# Substitutions in an antibody Fv against a Dendrobium protein

The target was the Retrotransposon Copia-like N-terminal domain-containing protein from Dendrobium, possibly a single domain of it.

Target sequence: MATSATSSPSGVSRDTSSEVCIPPQLKFFMANVKTMVTVQLTKDNHLIWKSQLLKLFTANNYEGYLTGDIAKPPKQLLSSDGSVTVNPLYSTWMLIDQHLASAIYSTISASLLPYILNLESTHHI

Starting Fv, numbered sequentially along each chain: VH: EVQLVQSGAEVKKPGESLKISCKGSGYSFTRFRIGWVRQMPGKGLEWMGFIFPRLSYTNYAPSFQGQVTISADKSISTAYLQWSSLKASDTAMYYCARIRIVVDPLIFDSWGQGTLVTVSS VL: DIQMTQSPSSLSASVGDRVTITCRASQSISYYLAWYQQKPGKAPKLLIYAASILQSGVPSRFSGSGSGTDFTLTISSLQPEDFATYYCQQSYGFPLTFGQGTKVEIK

Predicted complex (target, then binder):
Amino acid sequence: MATSATSSPSGVSRDTSSEVCIPPQLKFFMANVKTMVTVQLTKDNHLIWKSQLLKLFTANNYEGYLTGDIAKPPKQLLSSDGSVTVNPLYSTWMLIDQHLASAIYSTISASLLPYILNLESTHHI
Amino acid sequence: EVQLVQSGAEVKKPGESLKISCKGSGYSFTRFRIGWVRQMPGKGLEWMGFIFPRLSYTNYAPSFQGQVTISADKSISTAYLQWSSLKASDTAMYYCARIRIVVDPLIFDSWGQGTLVTVSS
Amino acid sequence: DIQMTQSPSSLSASVGDRVTITCRASQSISYYLAWYQQKPGKAPKLLIYAASILQSGVPSRFSGSGSGTDFTLTISSLQPEDFATYYCQQSYGFPLTFGQGTKVEIK
Repeated sequence: MATSATSSPSGVSRDTSSEVCIPPQLKFFMANVKTMVTVQLTKDNHLIWKSQLLKLFTANNYEGYLTGDIAKPPKQLLSSDGSVTVNPLYSTWMLIDQHLASAIYSTISASLLPYILNLESTHHI
Repeated sequence: EVQLVQSGAEVKKPGESLKISCKGSGYSFTRFRIGWVRQMPGKGLEWMGFIFPRLSYTNYAPSFQGQVTISADKSISTAYLQWSSLKASDTAMYYCARIRIVVDPLIFDSWGQGTLVTVSS
Repeated sequence: DIQMTQSPSSLSASVGDRVTITCRASQSISYYLAWYQQKPGKAPKLLIYAASILQSGVPSRFSGSGSGTDFTLTISSLQPEDFATYYCQQSYGFPLTFGQGTKVEIK
């Protein structure tokens, strides 16, 4: 393990194929979701499970991903002069939504997962 | 049109209690957080904390935790900032502002007109 | 806490001037930066969020740039109504924090 003796430009070379940078609050959320959601979804307990998830998401300011109030932004921005620029918010939204959906799936019992896995985003779940 | 209307200016003595209000209209009150921001005379802006009225969830800046109480009454679309015992150092302008979460950043997208609180002997 | 340092603290400029204000964070805050304008006796007004995106209704002479630790607000051609104090604000971490402000005055 070369420590990194490459002190100066040690940059964070990483696999850029996915999750390059995760917001710190999302990291905390992901590390703790199973501990904080103590009731897995079963066919008989949806209200309790939903209440726990809503409280956890709200504490991390992510409830809008469940409700749809934080909508996916456009991938590109079009200015009035016709020029097109990349929307910097798009990749961050996708990263957050994908991690939140994964966290929700981790709280769903194995017997129910097959009926849910086809949903596309957090607010559909 | 989003509006936040705050209660009027207050002149108080040290040791007195105070509760100031911020009434929201023109939007779904419970879908947004309401933050409070202090501006001491001649100084910049300081975030004090916010409430999410839907769940009465509060988050305080550490320097204000235990110094003030933030609350809301959903039935009248009103948020509150409250002191149990004012100090002269609480003399400041206090703004409420609606917080919008844009993907992840939190921004103050609409502001009340401010409430001037003066605490002097 | 993430400290936000603005420079200059104040500046004098004439109508038509290009004005540049900087904001430096004590650690990387990615693009989690907003700019506000506050006129004397008035509440702040949001100008720019996500470092570079103009809020609806804000004139195009305002622009923002930067990411990481160094950010800039630019007014391309200063107008009489632009004499105000400008604040940056980060929302990368709690507590939310503002810069100390930059006062733009008439020369």

All structures and binding effects described here were computed, and none was measured.

Trial 1. VH Val102 to Glu and VL Phe94 to Pro were made in the starting design, the initial running best. The valine had grazed target Leu89, and the phenylalanine target Gln25 and Asn61. Predicted binding was much weaker, and no reliable complex emerged. A charge near a leucine or a proline constraining CDR-L3 could have been responsible.

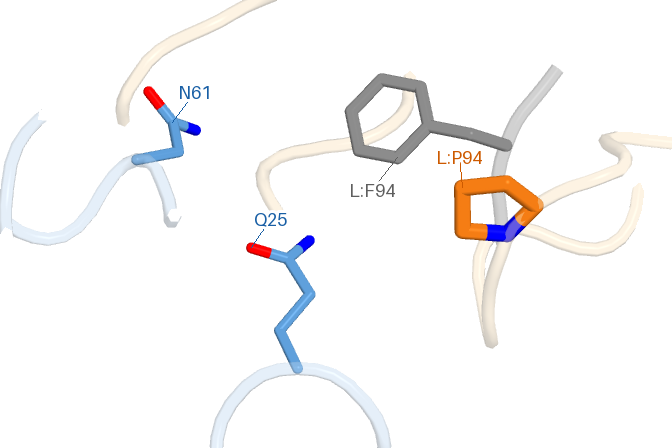
VL Phe94 to Pro near target Gln25 and Asn61, with the old side chain gray, the new one orange and target residues blue. Only one of the repeated predictions is pictured each time, with dashes for its possible hydrogen bonds; the discussion ignores those that don't recur across predictions.

Trial 2. This trial combined VH Tyr57 to Phe, VH Leu106 to Tyr and VL Tyr49 to Trp. Tyr57 had packed against target Thr58 and Ala59 and hydrogen-bonded to the Ala59 backbone. Leu106 had brushed target Asn61, and the framework residue Tyr49 target Leu89. The variant was far less likely to bind, by the model, and its placement was uncertain. Phenylalanine lacks the hydroxyl for that hydrogen bond, although the two enlarged side chains may also have crowded the interface.

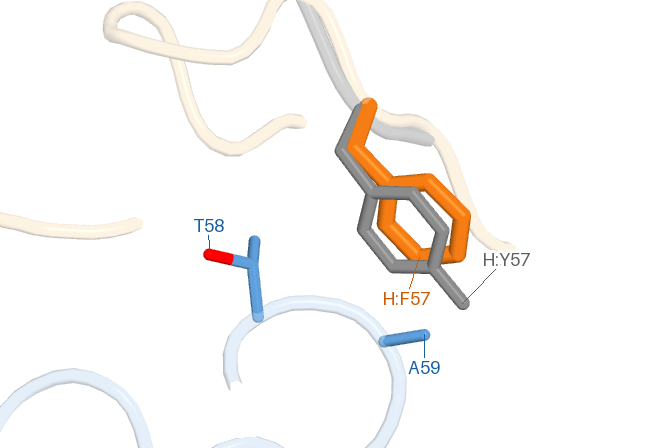
VH Tyr57 to Phe, laid onto the earlier design's pose, with target Thr58 and Ala59.

Trial 3. VH Tyr57 to Asn was joined by VL Tyr92 to Phe and VL Phe94 to Leu. The tyrosines had rested on target Thr58 and Ala59 and on target Pro24, respectively, while Phe94 made only glancing contacts. Together the substitutions were predicted to weaken binding. Phe92 still covered Pro24, but Asn57 scarcely reached Ala59, Leu94 had no stable contact, and VH Leu55 left target Leu54. Losing the ring and reach of Tyr57 was a plausible cause.

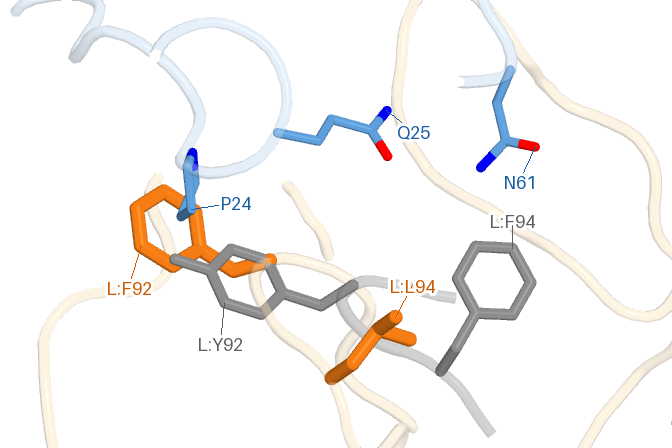
VL Tyr92 to Phe and Phe94 to Leu, with target Pro24, Gln25 and Asn61.

Trial 4. The substitutions were VH Phe52 to Leu and VL Tyr31 to Asn. Phe52 had lain against target Thr58 and Glu63; Tyr31 had covered target Leu89 and Thr92 and hydrogen-bonded to the latter. Predicted binding was stronger, and this became the running best. Leu52 kept only Glu63 and Asn31 just grazed target Pro88, so their own contacts did not explain the gain. Elsewhere, VH Pro105 met target Leu89 and VL Ile53 met target Leu77, suggesting a small, favorable resettling.

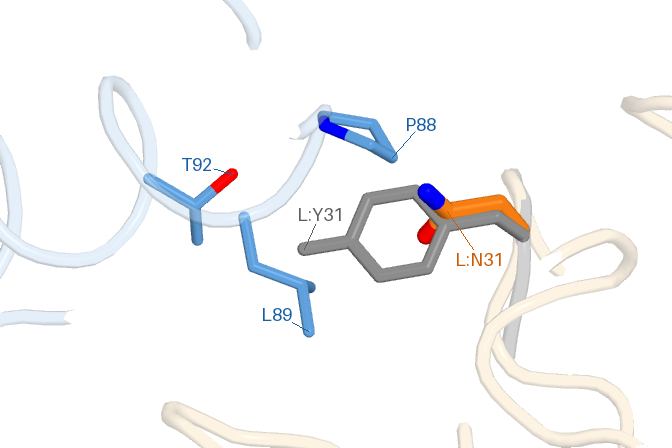
VL Tyr31 to Asn, with target Pro88, Leu89 and Thr92.

Trial 5. VH Leu52 to Phe, a reversion, accompanied VH Asp104 to Thr and VH Pro105 to Leu. The old residues had packed on target Glu63, Ile96 and Leu89, respectively. The combination was predicted to strengthen binding and was carried forward. Phe52 regained target Thr58, while Leu105 only skimmed Leu89. Thr104 kept Ile96, added target Pro23, and hydrogen-bonded to target Tyr62 and, through its own backbone, to target Gln25. VH Leu106 also settled on target Asn61, and VL Tyr32 on Pro23. Threonine, with a methyl and a hydroxyl, probably suited this partly nonpolar patch better than a charged aspartate, though its effect was not isolated.

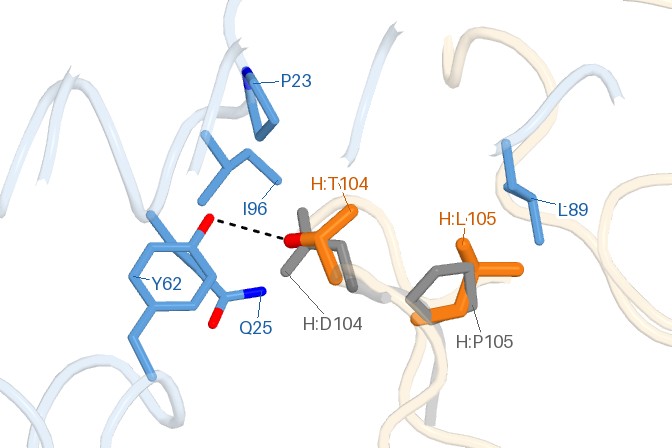
VH Asp104 to Thr and Pro105 to Leu, with target Pro23, Gln25, Tyr62, Leu89 and Ile96.

Trial 6. VH Ile101 to Leu was paired with VL Tyr92 to Val. The isoleucine had sat against target Asn61 and Ile70, and the tyrosine against target Pro24. By the model, the variant was less likely to bind than the running best. Yet those contacts survived, the Val92 backbone hydrogen-bonded to target Gln25, and VH Leu105 and VL Tyr32 gained packing on target Leu89 and Thr92, respectively. The contacts therefore left the decline unexplained.

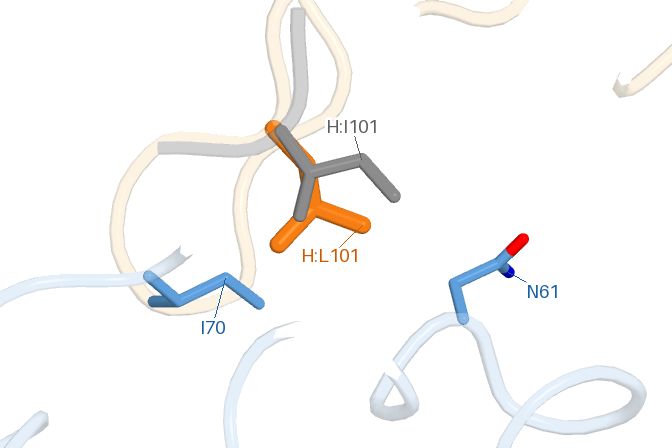
VH Ile101 to Leu, with target Asn61 and Ile70.

Trial 7. VH Val103 to Met and VH Leu106 to Trp altered CDR-H3. Val103 had nestled among target Pro73, Leu89, Thr92 and Trp93, its backbone hydrogen-bonded to target Tyr65; Leu106 had packed on target Asn61. Predicted binding weakened sharply, leaving no dependable pose. Both replacements were larger, and either may have overfilled a space suited to a compact side chain.

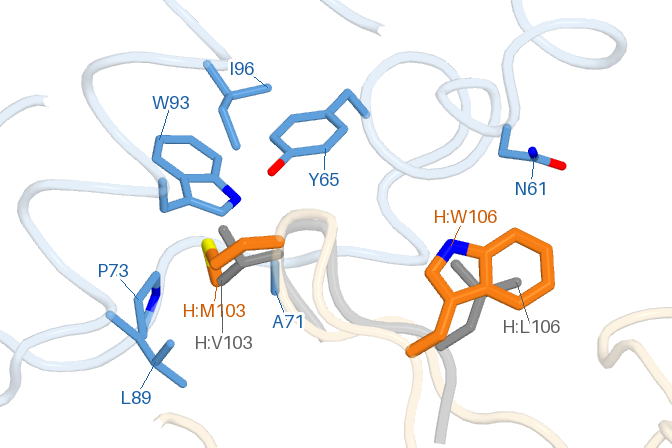
VH Val103 to Met and Leu106 to Trp, with target residues including Asn61, Tyr65, Pro73, Leu89 and Trp93.

Trial 8. VH received Phe50 to Trp, Ile101 to Phe, Val103 to Ile and Thr104 to Ser. Phe50 had brushed target Asn61, Ile101 had packed on target Asn61 and Ile70, Val103 had filled the hollow by target Trp93, and Thr104 had linked target Pro23, Gln25, Tyr62 and Ile96. The set was predicted to weaken binding greatly, and the model could not place the antibody with confidence. Added bulk at the first three positions may have caused crowding, while serine lacked threonine's methyl for packing.

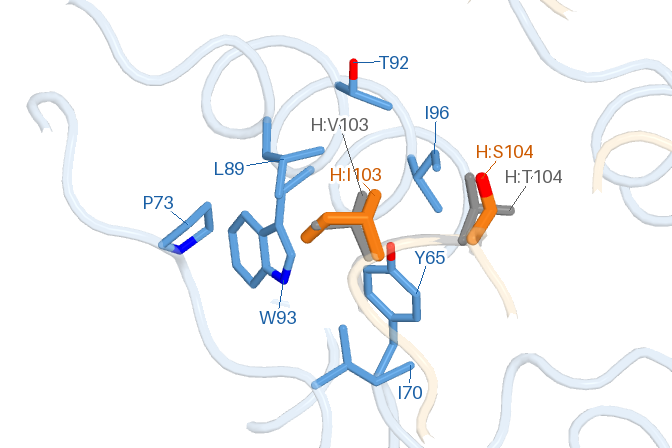
VH Val103 to Ile and Thr104 to Ser, with target residues including Tyr65, Pro73, Trp93 and Ile96.

Trial 9. VH Val103 to Phe came with VL Asn31 to Phe. The valine had occupied its hollow, whereas the asparagine lay at the fringe of target Pro88 and Leu89. Much weaker binding was predicted, without a trustworthy complex. VL position 31 had held an aromatic ring in the starting design, so suspicion fell mainly on Phe103. Methionine, isoleucine and phenylalanine there had each accompanied a large loss, consistent with a valine-sized pocket, although none was tested alone.

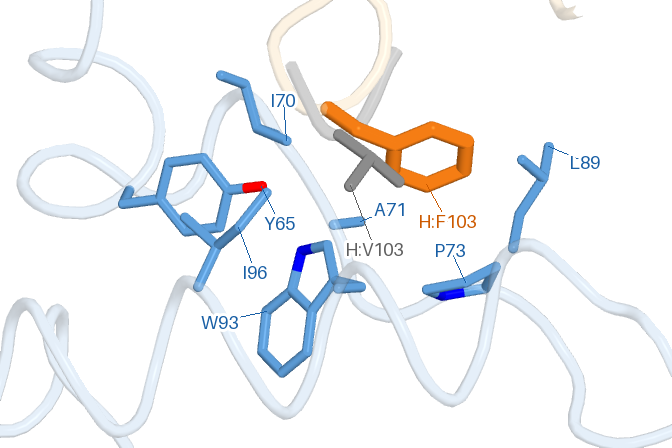
VH Val103 to Phe, with target residues including Tyr65, Pro73, Leu89 and Trp93.

Trial 10. This variant carried VH Arg33 to Gly, VH Tyr57 to Val, VH Thr104 to Ser and VL Tyr32 to Asp. Arg33 had formed a salt bridge with target Glu63 and hydrogen bonds to target Asn61 and the Thr58 backbone. Tyr57 had covered target Thr58 and Ala59, Thr104 had lain between target Pro23 and Ile96, and Tyr32 had rested on Pro23. The model found binding far less likely and gave no credible pose. Every substitution shrank a contacting side chain, so the damage may have been shared.

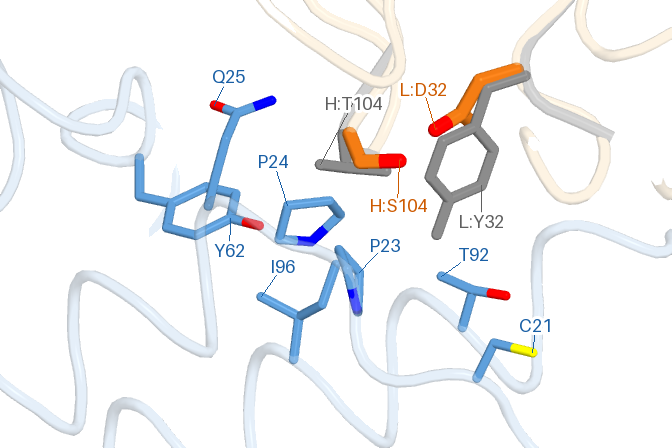
VH Thr104 to Ser and VL Tyr32 to Asp, laid onto the earlier design's pose, with target residues including Pro23, Gln25, Tyr62 and Ile96.

Trial 11. VH Arg33 to Tyr, VH Phe50 to Arg, VH Ile101 to Leu and VL Tyr32 to Arg were introduced together. The VH residues had all touched target Asn61, Phe50 only lightly, with Arg33 also pairing with target Glu63; Tyr32 had packed on target Pro23. Predicted binding was far weaker, and the bound arrangement was unresolved. Tyrosine could not supply the salt bridge, and the new arginines may have put charge where rings fitted better.

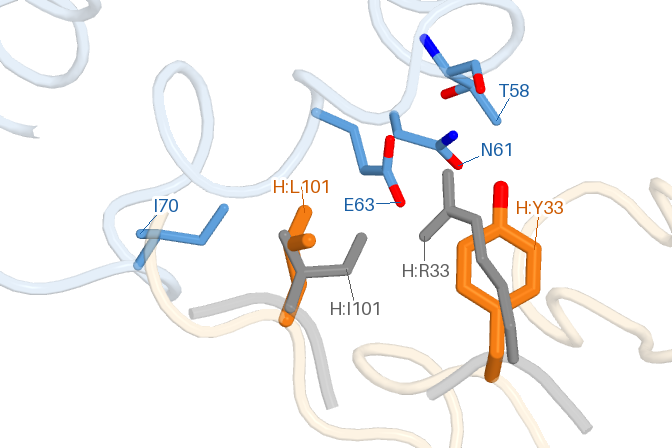
VH Arg33 to Tyr and Ile101 to Leu, with target Thr58, Asn61, Glu63 and Ile70.

Trial 12. VH Arg54 to Phe was combined with VH Leu106 to Val. The arginine had grazed target Thr67, and the leucine had packed against target Asn61. Predicted binding was essentially unchanged, so the running best stood. Phe54 found target Leu54, but Val106 only brushed Asn61, and the VH Thr104 backbone lost its hydrogen bond to target Gln25. Gains and losses may have canceled.

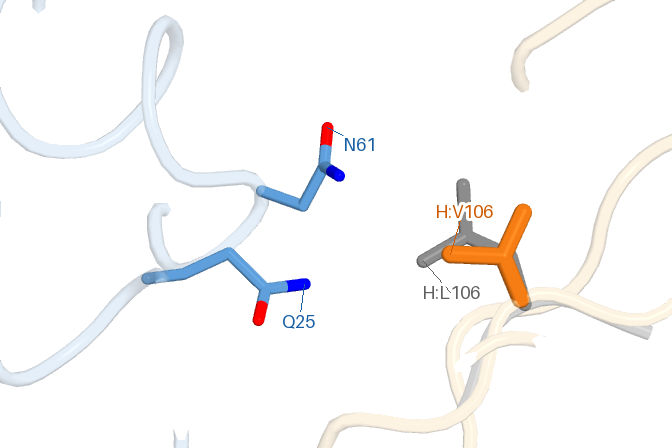
VH Leu106 to Val, with target Gln25 and Asn61.

Trial 13. VH Tyr57 to Leu and VL Tyr92 to Leu replaced the rings lying on target Thr58 and Ala59 and on target Pro24. The pair was predicted to weaken binding. Leu92 retained Pro24, but Leu57 barely reached Thr58 and offered no hydrogen bond to Ala59. VH Leu106 also left target Asn61, and the VH Thr104 backbone released target Gln25. As with the other replacements of Tyr57, the result suggested that both ring and hydroxyl were useful.

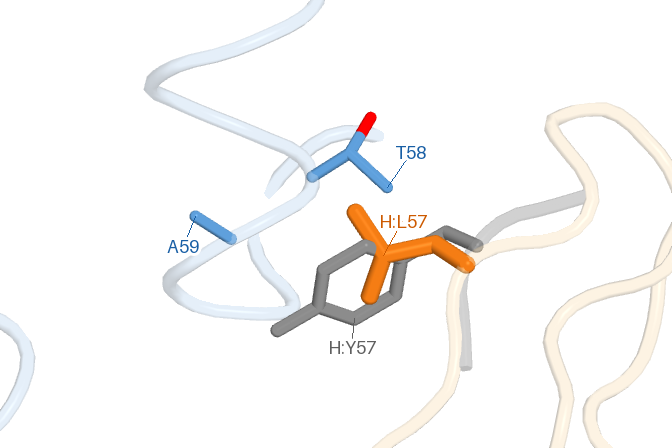
VH Tyr57 to Leu, with target Thr58 and Ala59.

Trial 14. The next substitutions were VH Arg33 to Asn and VL Ser52 to Leu. Arg33 had engaged target Thr58, Asn61 and Glu63, while Ser52 had merely skirted target Pro88. Binding became much less likely, by the model, with no convincing pose. Like glycine and tyrosine, asparagine lacked arginine's positive charge, probably breaking the polar network, although Leu52 could have contributed.

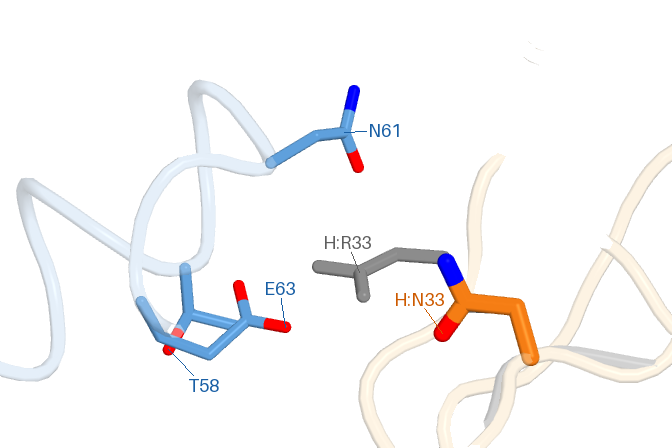
VH Arg33 to Asn, laid onto the earlier design's pose, with target Thr58, Asn61 and Glu63.

Trial 15. VH Leu55 to Ala, VH Arg100 to Glu and VL Tyr92 to Phe were made together. Leu55 had packed on target Leu54 and Thr58, and Tyr92 on target Pro24; Arg100 had no persistent contact. Predicted binding stayed about level, and none was retained. Phe92 kept Pro24, Glu100 made no steady contact, and Ala55 only grazed Thr58. The VH Thr104 backbone bond to target Gln25 and the VH Leu106 contact with target Asn61 disappeared, perhaps offset by a new salt bridge between VH Arg54 and target Asp69.

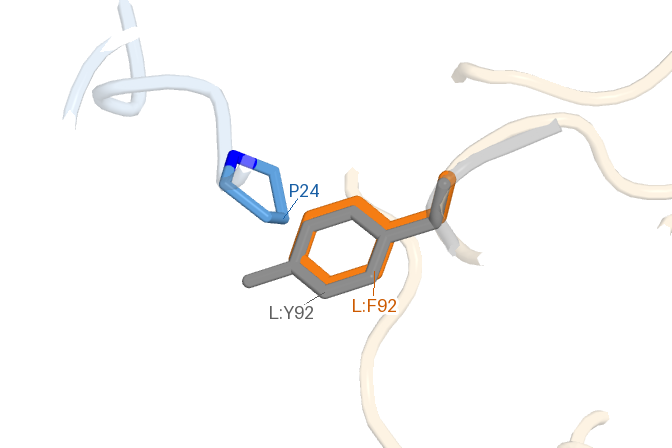
VL Tyr92 to Phe, with target Pro24.

Trial 16. VH Arg100 to Glu and VH Ile107 to Leu accompanied VL Asn31 to Tyr and VL Tyr32 to Phe. Neither VH residue had steadily touched the target; Asn31 had brushed target Pro88 and Leu89, and Tyr32 had covered target Pro23. Predicted binding was stronger, making this the running best. The restored Tyr31 packed on Pro88 and Leu89 and hydrogen-bonded to the Pro88 backbone and target Thr92. Phe32 kept Pro23, and VL Ser30 reached target Cys21, although VL Ile53 left Pro88 and the VH Thr104 backbone bond to target Gln25 was lost. Tyr31 may have helped, but its removal had accompanied a gain in trial 4, and the VH substitutions, still without steady contacts, could have acted through loop shape.

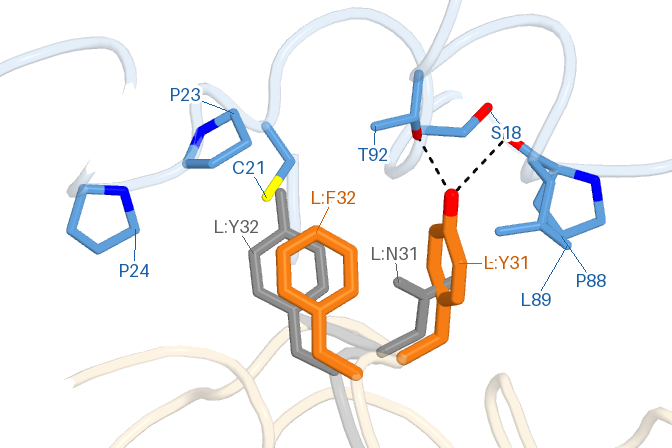
VL Asn31 to Tyr and Tyr32 to Phe, with target residues including Cys21, Pro23, Pro88, Leu89 and Thr92.

The design from trial 16 was the best overall, with a confidently modelled interface and much stronger predicted binding than the start. Its net substitutions were VH Arg100 to Glu, Asp104 to Thr, Pro105 to Leu and Ile107 to Leu, and VL Tyr32 to Phe.

Final sequence: VH: EVQLVQSGAEVKKPGESLKISCKGSGYSFTRFRIGWVRQMPGKGLEWMGFIFPRLSYTNYAPSFQGQVTISADKSISTAYLQWSSLKASDTAMYYCARIEIVVTLLLFDSWGQGTLVTVSS VL: DIQMTQSPSSLSASVGDRVTITCRASQSISYFLAWYQQKPGKAPKLLIYAASILQSGVPSRFSGSGSGTDFTLTISSLQPEDFATYYCQQSYGFPLTFGQGTKVEIK

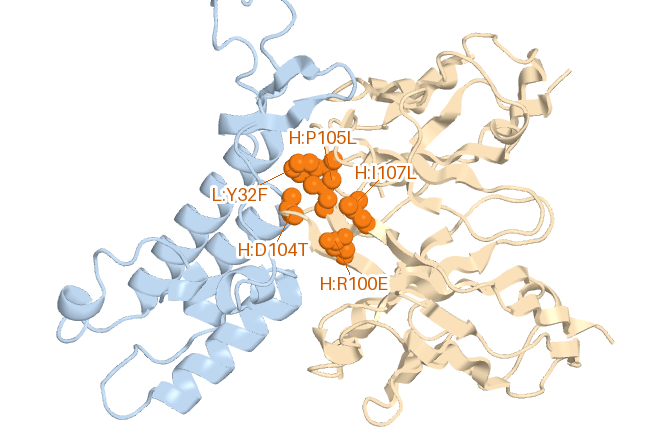
The whole final complex, with the target pale blue, the binder pale orange and side chains that differ from the start as orange spheres.

Although no substitution was tested alone, the predictions favored a compact, mostly nonpolar CDR-H3 tip. VH Val103 fitted among target Pro73, Leu89, Thr92 and Trp93, and VH Ile101 lay against target Asn61 and Ile70. Small, uncharged VH Thr104 combined packing on target Pro23 and Ile96 with hydrogen bonds to target Gln25 and Tyr62.

Around this core, the model favored positive charge facing the target's acids, with VH Arg33 at Glu63 and the unvaried VH Arg31 at Asp69. Aromatic rings suited the flanks: VH Phe52 and Tyr57 on target Thr58, VL Tyr31 on target Pro88 and Leu89, and VL Phe32 and Tyr92 on target Pro23 and Pro24. VH positions 54 and 55 appeared more tolerant. The predictions argued against enlarging VH Val103 or Leu106, replacing VH Arg33 or Tyr57, and putting a charge at VL position 32.